User: The target is a capsid cement protein from Desulfovibrionaceae: MPYYESSRVTLIAAETIARASFVKLEADGLKVCGAADTPIGFTELGAQDAGEHVCVRLINSQGTFEARSTGSIATGSLVMLAEGGAVAPHSDGALAVGIALSPADNGDFLQIVPIFDRSAAAGA
The starting antibody Fv, numbered sequentially along each chain, is: VH: EVQLVQSGAEVKKPGASVKVSCKASGYTFTSYGMHWVRQAPGQGLEWIGGILTEYGVGFYRRKFQGRVTMTADTSTSTVYMELSSLRSEDTAVYYCARGLGEVSMAFDYWGQGTLVTVSS VL: DVQVTQSPSSLSASVGDRVTITCRSSQSYLNLQGIYEFSWYLHKPGKAPQLLIYEVSNRLSGVPDRFSGSGSGTDFTLTISSLQPEDFATYYCQQAINLLATFGQGTKVEIK

The predicted pose of the binder on its target:
Amino acid sequence: MPYYESSRVTLIAAETIARASFVKLEADGLKVCGAADTPIGFTELGAQDAGEHVCVRLINSQGTFEARSTGSIATGSLVMLAEGGAVAPHSDGALAVGIALSPADNGDFLQIVPIFDRSAAAGA
Amino acid sequence: EVQLVQSGAEVKKPGASVKVSCKASGYTFTSYGMHWVRQAPGQGLEWIGGILTEYGVGFYRRKFQGRVTMTADTSTSTVYMELSSLRSEDTAVYYCARGLGEVSMAFDYWGQGTLVTVSS
Amino acid sequence: DVQVTQSPSSLSASVGDRVTITCRSSQSYLNLQGIYEFSWYLHKPGKAPQLLIYEVSNRLSGVPDRFSGSGSGTDFTLTISSLQPEDFATYYCQQAINLLATFGQGTKVEIK
Repeated sequence: MPYYESSRVTLIAAETIARASFVKLEADGLKVCGAADTPIGFTELGAQDAGEHVCVRLINSQGTFEARSTGSIATGSLVMLAEGGAVAPHSDGALAVGIALSPADNGDFLQIVPIFDRSAAAGA
Repeated sequence: EVQLVQSGAEVKKPGASVKVSCKASGYTFTSYGMHWVRQAPGQGLEWIGGILTEYGVGFYRRKFQGRVTMTADTSTSTVYMELSSLRSEDTAVYYCARGLGEVSMAFDYWGQGTLVTVSS
Repeated sequence: DVQVTQSPSSLSASVGDRVTITCRSSQSYLNLQGIYEFSWYLHKPGKAPQLLIYEVSNRLSGVPDRFSGSGSGTDFTLTISSLQPEDFATYYCQQAINLLATFGQGTKVEIK
């Protein structure tokens, strides 16, 4: 795996962020994504408090992310953002954030491949 | 040199299945997604689905969901597409095509095509 | 499903002509990186399709600079600035949304 796909940055949390969350960056810091947000990336560990340093995997990073499901997801199906930085089964018209590598029910964790990483050069 | 070499032409009856292979060479197989695109006589190109070769996970156009399965054998750098419950309208040339990356939907290298004929 | 309509369906042209082919999608989609996933392919009888342009305007390495792509929103254009004998072929556009690829119906470029 090429090392530059570890497009990671350390950012300051503006709020509590649950582990395994999609995140956005606002003027006062890193926040959890809601369903309508555009993520800058995701964090595996989250933040217990505002002011904590958080390692964020940017949207162009390679590899997989362990996401939290809010619904029933089959392997190979698309997922979209849900509230709380989680994912939901994809519905027509929504922007997908990943494709599932494992099945999940509501409340489960699953591995996804983020589909916003588009570069083969990053993987070459 | 990057090459994608497909298995030979097939003739099938309605209701049967066909399994077409696509052997890749000249690059790191698991760094690029593989896709299948078909062209029926007198028609344009139609994307069927793809597979994340690193993970062995297929994803398909809704029209084909339930009838198509894509698999990858990383030890031989080969992708397979199996299409079941064949109908006459499945008669087409089937191409495998490599994405520019694992999740890229632009296809830079293509196989030579495999004619599948479905007739009674 | 997304519909991608290509025009014209065919055209006749001479070597040296400027050729313009357009595609219109039923839906405008920017991916999470703010990029239109829109590509152009060339297809000759008896050969596999060949990628020319990806992400609207990026020429694949080895593609001559007479091929250019442009567009935004729902409208995209392939231009061949000076048609060459090897350019007589059928051209396809392709939009990708959420790992779903949709091709236009094709434009056949024939010798006048």

Reply: All structures and binding effects described here are computed predictions, not measurements.

User: What happens to predicted binding if we go with heavy-chain G58Y and V103I?

Reply: Heavy-chain G58, in CDR-H2, grazes target G76, while V103, in CDR-H3, grazes target V113, P114 and D117. Predicted binding gets much weaker, so the start remains the running best. No reliable bound arrangement emerges. Both replacements add bulk, and either might crowd the interface.

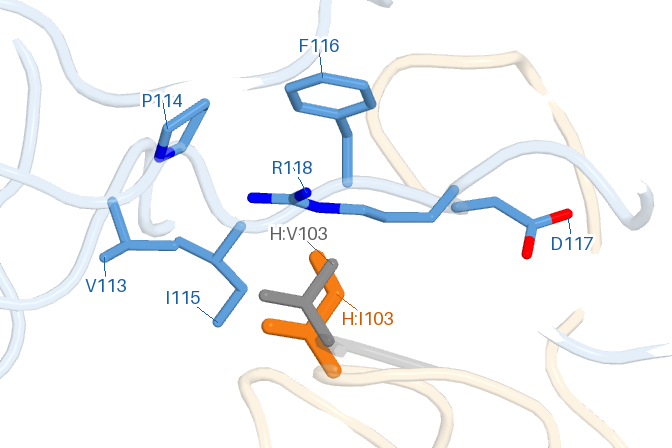
Heavy-chain V103I, old side chain gray and new orange, with target V113 through R118 in blue. Each close-up shows one of several predicted models, with close polar atoms joined by dashes; the text follows the consensus of the predictions, so the two can differ.

User: After heavy-chain V103T alone, how well is this binder expected to bind?

Reply: The valine only brushes target V113, P114 and D117. The variant is predicted to bind about as well as before and is not kept. Threonine, similar in size, makes the same faint contacts and also brushes target F116, while light-chain L32 gains target P39.

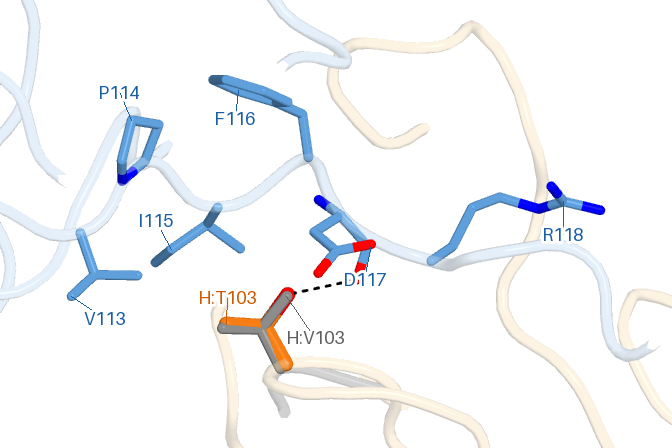
Heavy-chain V103T beside target V113, P114, F116 and D117.

User: Should I expect heavy-chain Y55R with light-chain L99I to leave binding intact, or change it?

Reply: Heavy-chain Y55, in CDR-H2, rests on target T64, L101 and V113; light-chain L99, in CDR-L3, meets target L78, I99 and I115. Expect a large change for the worse, so neither stays. The complex cannot be modelled confidently. Arginine's charge may suit that largely nonpolar patch poorly, but this variant cannot separate the replacements.

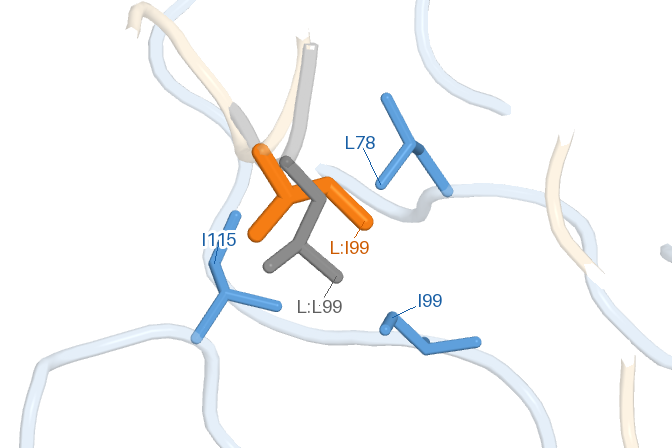
Light-chain L99I with target L78, I99 and I115.

User: How would light-chain L32Y change the binder's engagement with the target?

Reply: This CDR-L1 leucine lies against target L95, V97 and F116. The replacement strengthens predicted engagement, giving a new running best. Tyrosine keeps those contacts and adds target T38 and P39, although heavy-chain V57 loses target T75. The larger ring probably covers more of this hydrophobic surface.

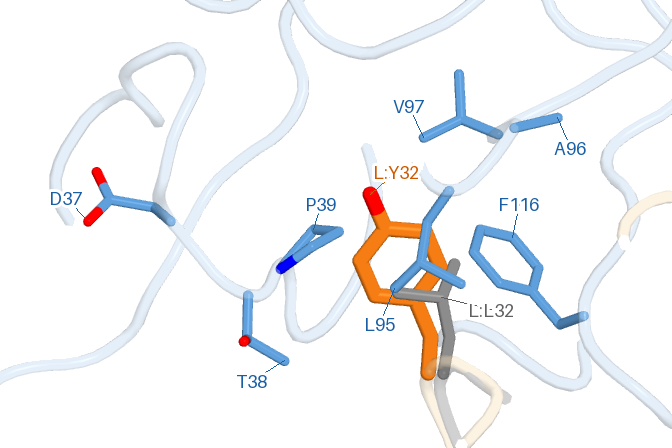
Light-chain L32Y among target T38, P39, L95, V97 and F116.

User: How would heavy-chain Y55Q change the interaction?

Reply: The tyrosine contacts target T64, L101 and V113. The modelled interaction would weaken greatly, so tyrosine stays. Glutamine still reaches target L101 and V113, but loses T64, and the binder shifts position. A broad ring may seat this loop better than a flexible polar chain.

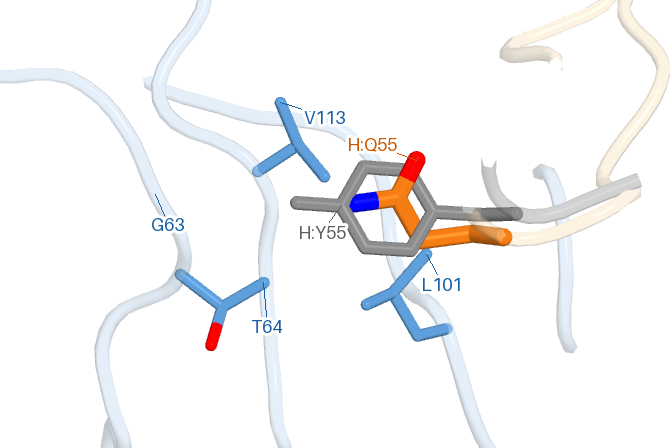
Heavy-chain Y55Q near target G63, T64, L101 and V113.

User: Tell me whether heavy-chain S31Q with light-chain L99Y is predicted to bind better or worse than the running best.

Reply: Heavy-chain S31, in CDR-H1, has no consistent target contact; light-chain L99 now touches target I99 and I115. Predicted binding is worse, and the pair is dropped. Glutamine finds no steady partner, and tyrosine keeps leucine's. Heavy-chain L52 and V57 gain target I99 and T75 respectively, while light-chain Q33 loses target I59. These contacts do not clearly explain the decline.

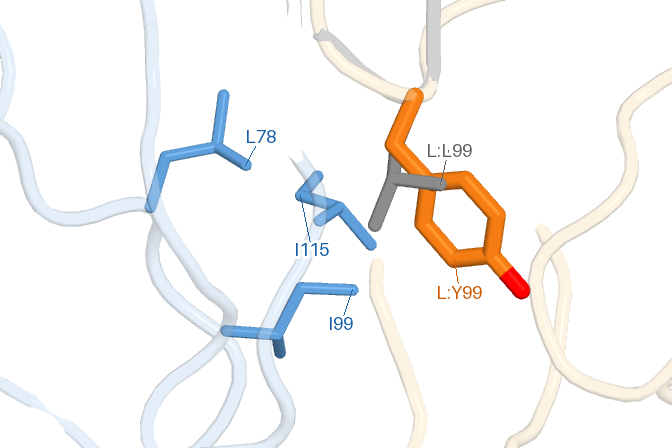
Light-chain L99Y beside target L78, I99 and I115.

User: What happens if we go with light-chain Q33M and N98I?

Reply: Light-chain Q33, in CDR-L1, touches target I59. Light-chain N98, in CDR-L3, hydrogen-bonds to target H90 and the backbone of A94 and A96, and rests against L95 and A96. Computed binding gets far weaker, with no dependable placement, so both are discarded. Isoleucine's side chain cannot form those hydrogen bonds, a plausible cause, though methionine may contribute.

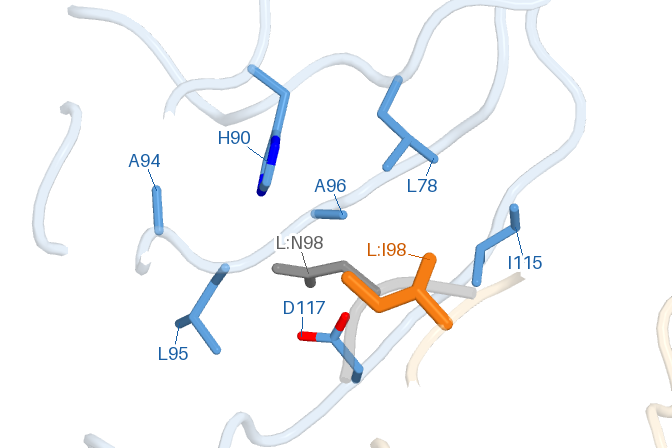
Light-chain N98I with target H90, A94, L95 and A96.

User: After light-chain L30V and Y32M, how well is it expected to bind?

Reply: In CDR-L1, the leucine skims target L95, and the tyrosine covers target T38, P39, L95, V97 and F116. The variant is predicted to bind less well, so the running best holds. Valine still skims target L95, but methionine misses T38. Light-chain Q33 and N98 lose target I59 and L95 respectively, while heavy-chain V57 regains T75. Losing the ring may matter, though its effect is not isolated.

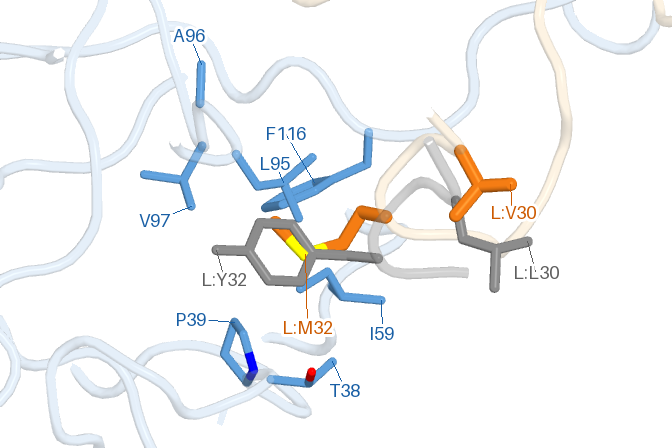
Light-chain Y32M and L30V near target T38, P39, L95 and F116.

User: Should I expect heavy-chain L52F to leave binding intact, or change it?

Reply: This CDR-H2 leucine sits against target V113. Expect a change much for the worse, so the replacement is not adopted. There is no trustworthy bound structure to inspect, but a rigid phenyl ring may be too large here.

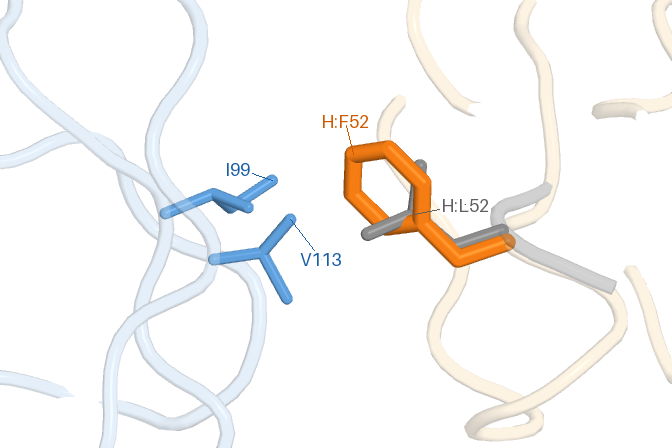
Heavy-chain L52F beside target I99 and V113.

User: How would heavy-chain Y55R and L100D change engagement?

Reply: Heavy-chain Y55 covers target T64, L101 and V113; heavy-chain L100, in CDR-H3, shares a backbone-to-backbone hydrogen bond with target A120. Predicted engagement weakens sharply, and neither carries forward. The binder's placement is uncertain. Both replacements introduce charges that could be costly to bury.

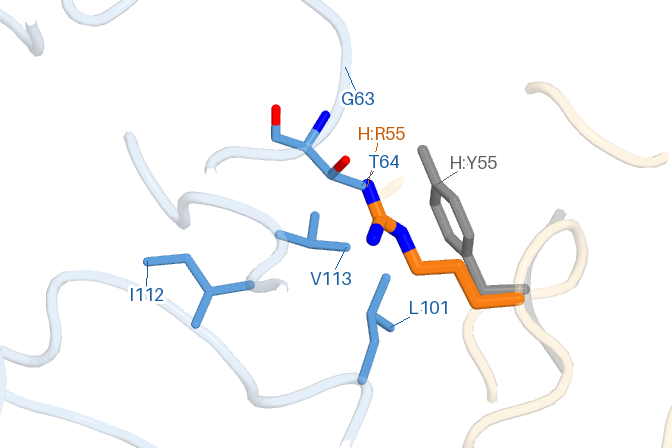
Heavy-chain Y55R, overlaid on the earlier design's pose, with target T64, L101 and V113.

User: How would light-chain Y29F and L99I change the interaction?

Reply: Light-chain Y29, in CDR-L1, touches target L95, and light-chain L99 touches target I99 and I115. The predicted interaction would hardly change, so the running best stands. Both conservative replacements keep their partners, while neighbouring contacts come and go. This tolerance suggests that heavy-chain Y55R was the main problem when paired with light-chain L99I.

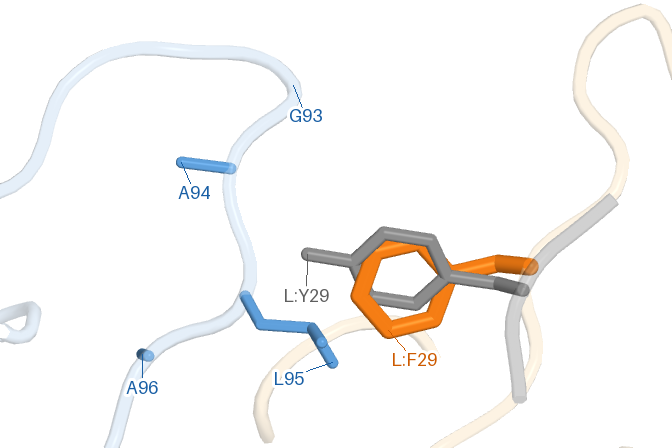
Light-chain Y29F near target G93, A94, L95 and A96.

User: Tell me whether light-chain Y32M with E37Y is predicted to bind better or worse than the running best.

Reply: Light-chain Y32 spans target T38, P39, L95, V97 and F116; E37, also in CDR-L1, sits near the likewise negative target D117. Predicted binding is worse, so neither replacement is kept. The new tyrosine hydrogen-bonds to the backbone of target F116 and R118. Methionine gains target I59 but loses T38 and L95, and light-chain N98 also loses target L95. Those losses may outweigh the new bonds and the relief of repulsion.

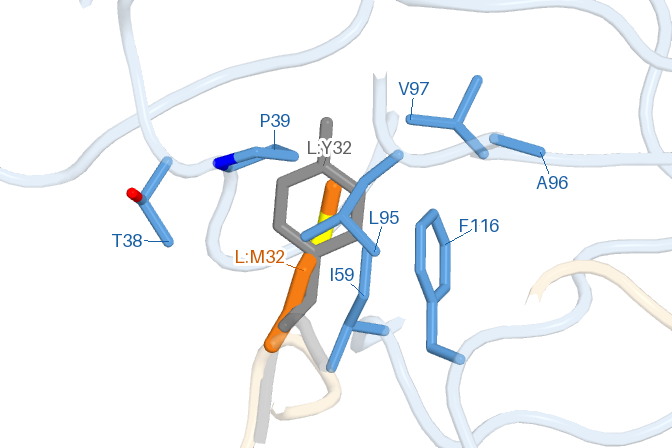
Light-chain Y32M among target T38, P39, I59, L95 and F116.

User: What happens if we go with heavy-chain L52I and V103T?

Reply: The leucine touches target V113, and the valine now touches target I115. Predicted binding improves, making this the running best. Both contacts persist. Heavy-chain V57 gains target I99, light-chain L60 gains target A122, and light-chain I97 takes over from Y29 against target L95. Threonine alone was neutral earlier, so isoleucine's shape may help settle the loops, but the combination could be what matters.

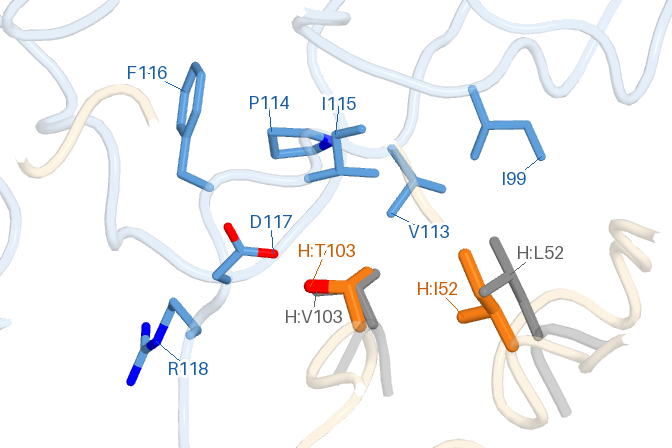
Heavy-chain V103T and L52I with target I99, V113, I115 and D117.

User: After light-chain L30Q and Y32M, how well is it predicted to bind?

Reply: The leucine has only glancing contact with target L95, while the tyrosine lies across target T38, P39, L95, V97 and F116. The variant is expected to bind far less well, and both replacements are dropped. Glutamine stays peripheral; methionine gains target I59 but loses T38 and F116, and contacts elsewhere rearrange. Repeated declines with different companions cast suspicion on methionine, without explaining this larger drop.

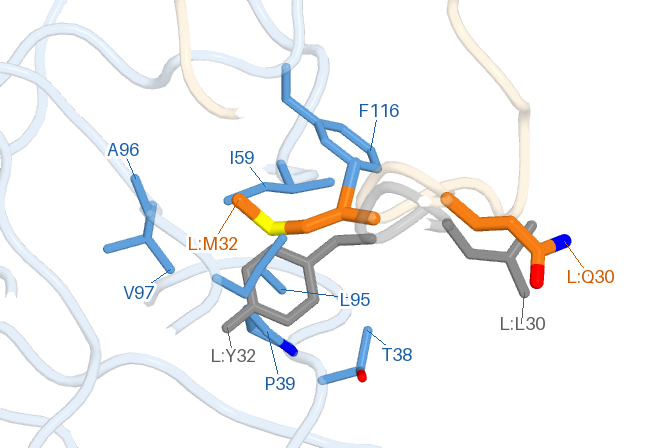
Light-chain Y32M and L30Q beside target T38, I59, L95 and F116.

User: Should I expect light-chain L60F to leave binding intact, or change it?

Reply: This CDR-L2 leucine touches target A122, near the C terminus. Expect binding to stay intact, with the running best unchanged. Phenylalanine makes no lasting target contact, suggesting that leucine's contributes little.

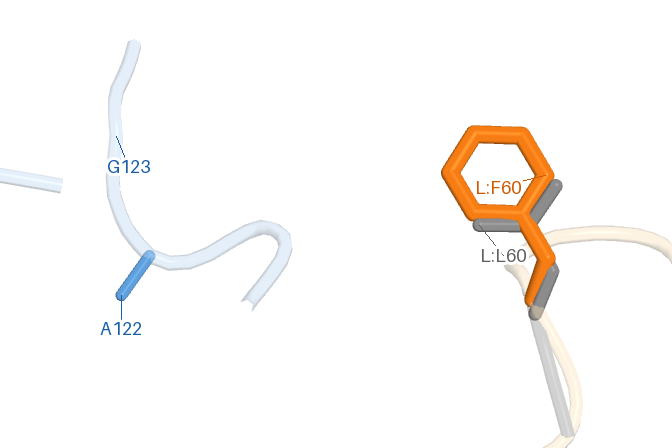
Light-chain L60F near target A122 and G123.

User: How would light-chain Q33L and L99A change engagement?

Reply: Light-chain Q33 meets target I59, and light-chain L99 meets target L78, I99 and I115. Modelled engagement strengthens, and the variant becomes the running best. The new leucine reaches target I59, N60 and F116, while alanine retains only I115. Among other shifts, heavy-chain I52 gains target I99, and light-chain E55 loses its hydrogen bond to target S119. Added nonpolar contact from leucine, room freed by alanine, or both could be responsible.

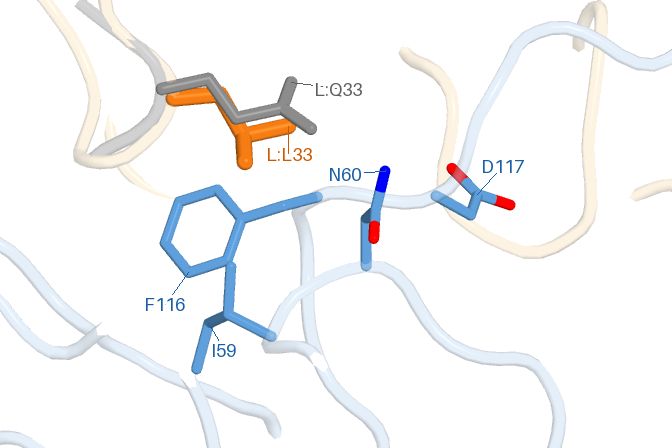
Light-chain Q33L with target I59, N60, F116 and D117.

User: How would light-chain Y32F and N98D change the interaction?

Reply: The tyrosine covers target T38, P39, L95, V97 and F116; the asparagine hydrogen-bonds to target H90 and the A94 and A96 backbone. The predicted interaction would weaken greatly, so neither is adopted. Phenylalanine preserves the ring's contacts, but aspartate holds only target A96. Light-chain L33 and S61 also lose target I59 and A124 respectively. Losing asparagine's hydrogen-bond donor is the likelier cause, though the missing tyrosine hydroxyl could contribute.

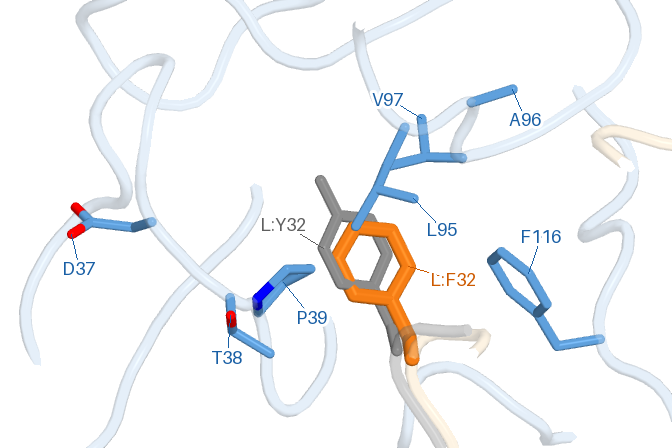
Light-chain Y32F among target T38, P39, L95, V97 and F116.

User: Which design comes out best overall?

Reply: The one carrying heavy-chain L52I and V103T with light-chain L32Y, Q33L and L99A. It is predicted to bind far better than the start, with a confidently modelled interface.

Its sequence is: VH: EVQLVQSGAEVKKPGASVKVSCKASGYTFTSYGMHWVRQAPGQGLEWIGGIITEYGVGFYRRKFQGRVTMTADTSTSTVYMELSSLRSEDTAVYYCARGLGETSMAFDYWGQGTLVTVSS VL: DVQVTQSPSSLSASVGDRVTITCRSSQSYLNYLGIYEFSWYLHKPGKAPQLLIYEVSNRLSGVPDRFSGSGSGTDFTLTISSLQPEDFATYYCQQAINALATFGQGTKVEIK

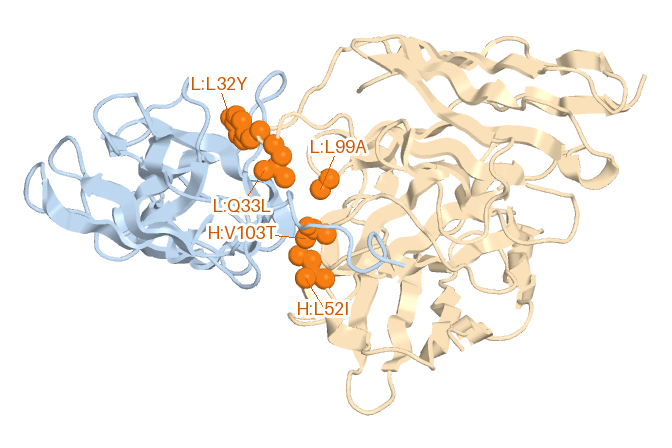
The final complex, target pale blue and binder pale orange, with side chains that differ from the start as orange spheres.

User: What does this target want from a binder?

Reply: The predictions favor well-fitted nonpolar contacts supported by specific hydrogen bonds. On the light chain, they favor Y32 across target T38, P39, L95, V97 and F116, and the N98 amide against target H90 and nearby backbone. Light-chain L33, by target I59 and F116, is favored together with the small light-chain A99.

On the heavy chain, they favor aromatic Y55 over target T64 and L101, and aliphatic I52 against target I99 and V113. In the final model, heavy-chain T103 hydrogen-bonds to target D117 and the P114 backbone, the CDR-H3 backbone bonds to target D117 and A120, and heavy-chain R62 forms a salt bridge with target D92.

The clearest things to avoid are phenylalanine at heavy-chain 52 and glutamine at heavy-chain 55. Evidence from paired replacements also argues against arginine at heavy-chain 55, enlarging heavy-chain 58 and 103 together, methionine at light-chain 32, and isoleucine or aspartate at light-chain 98.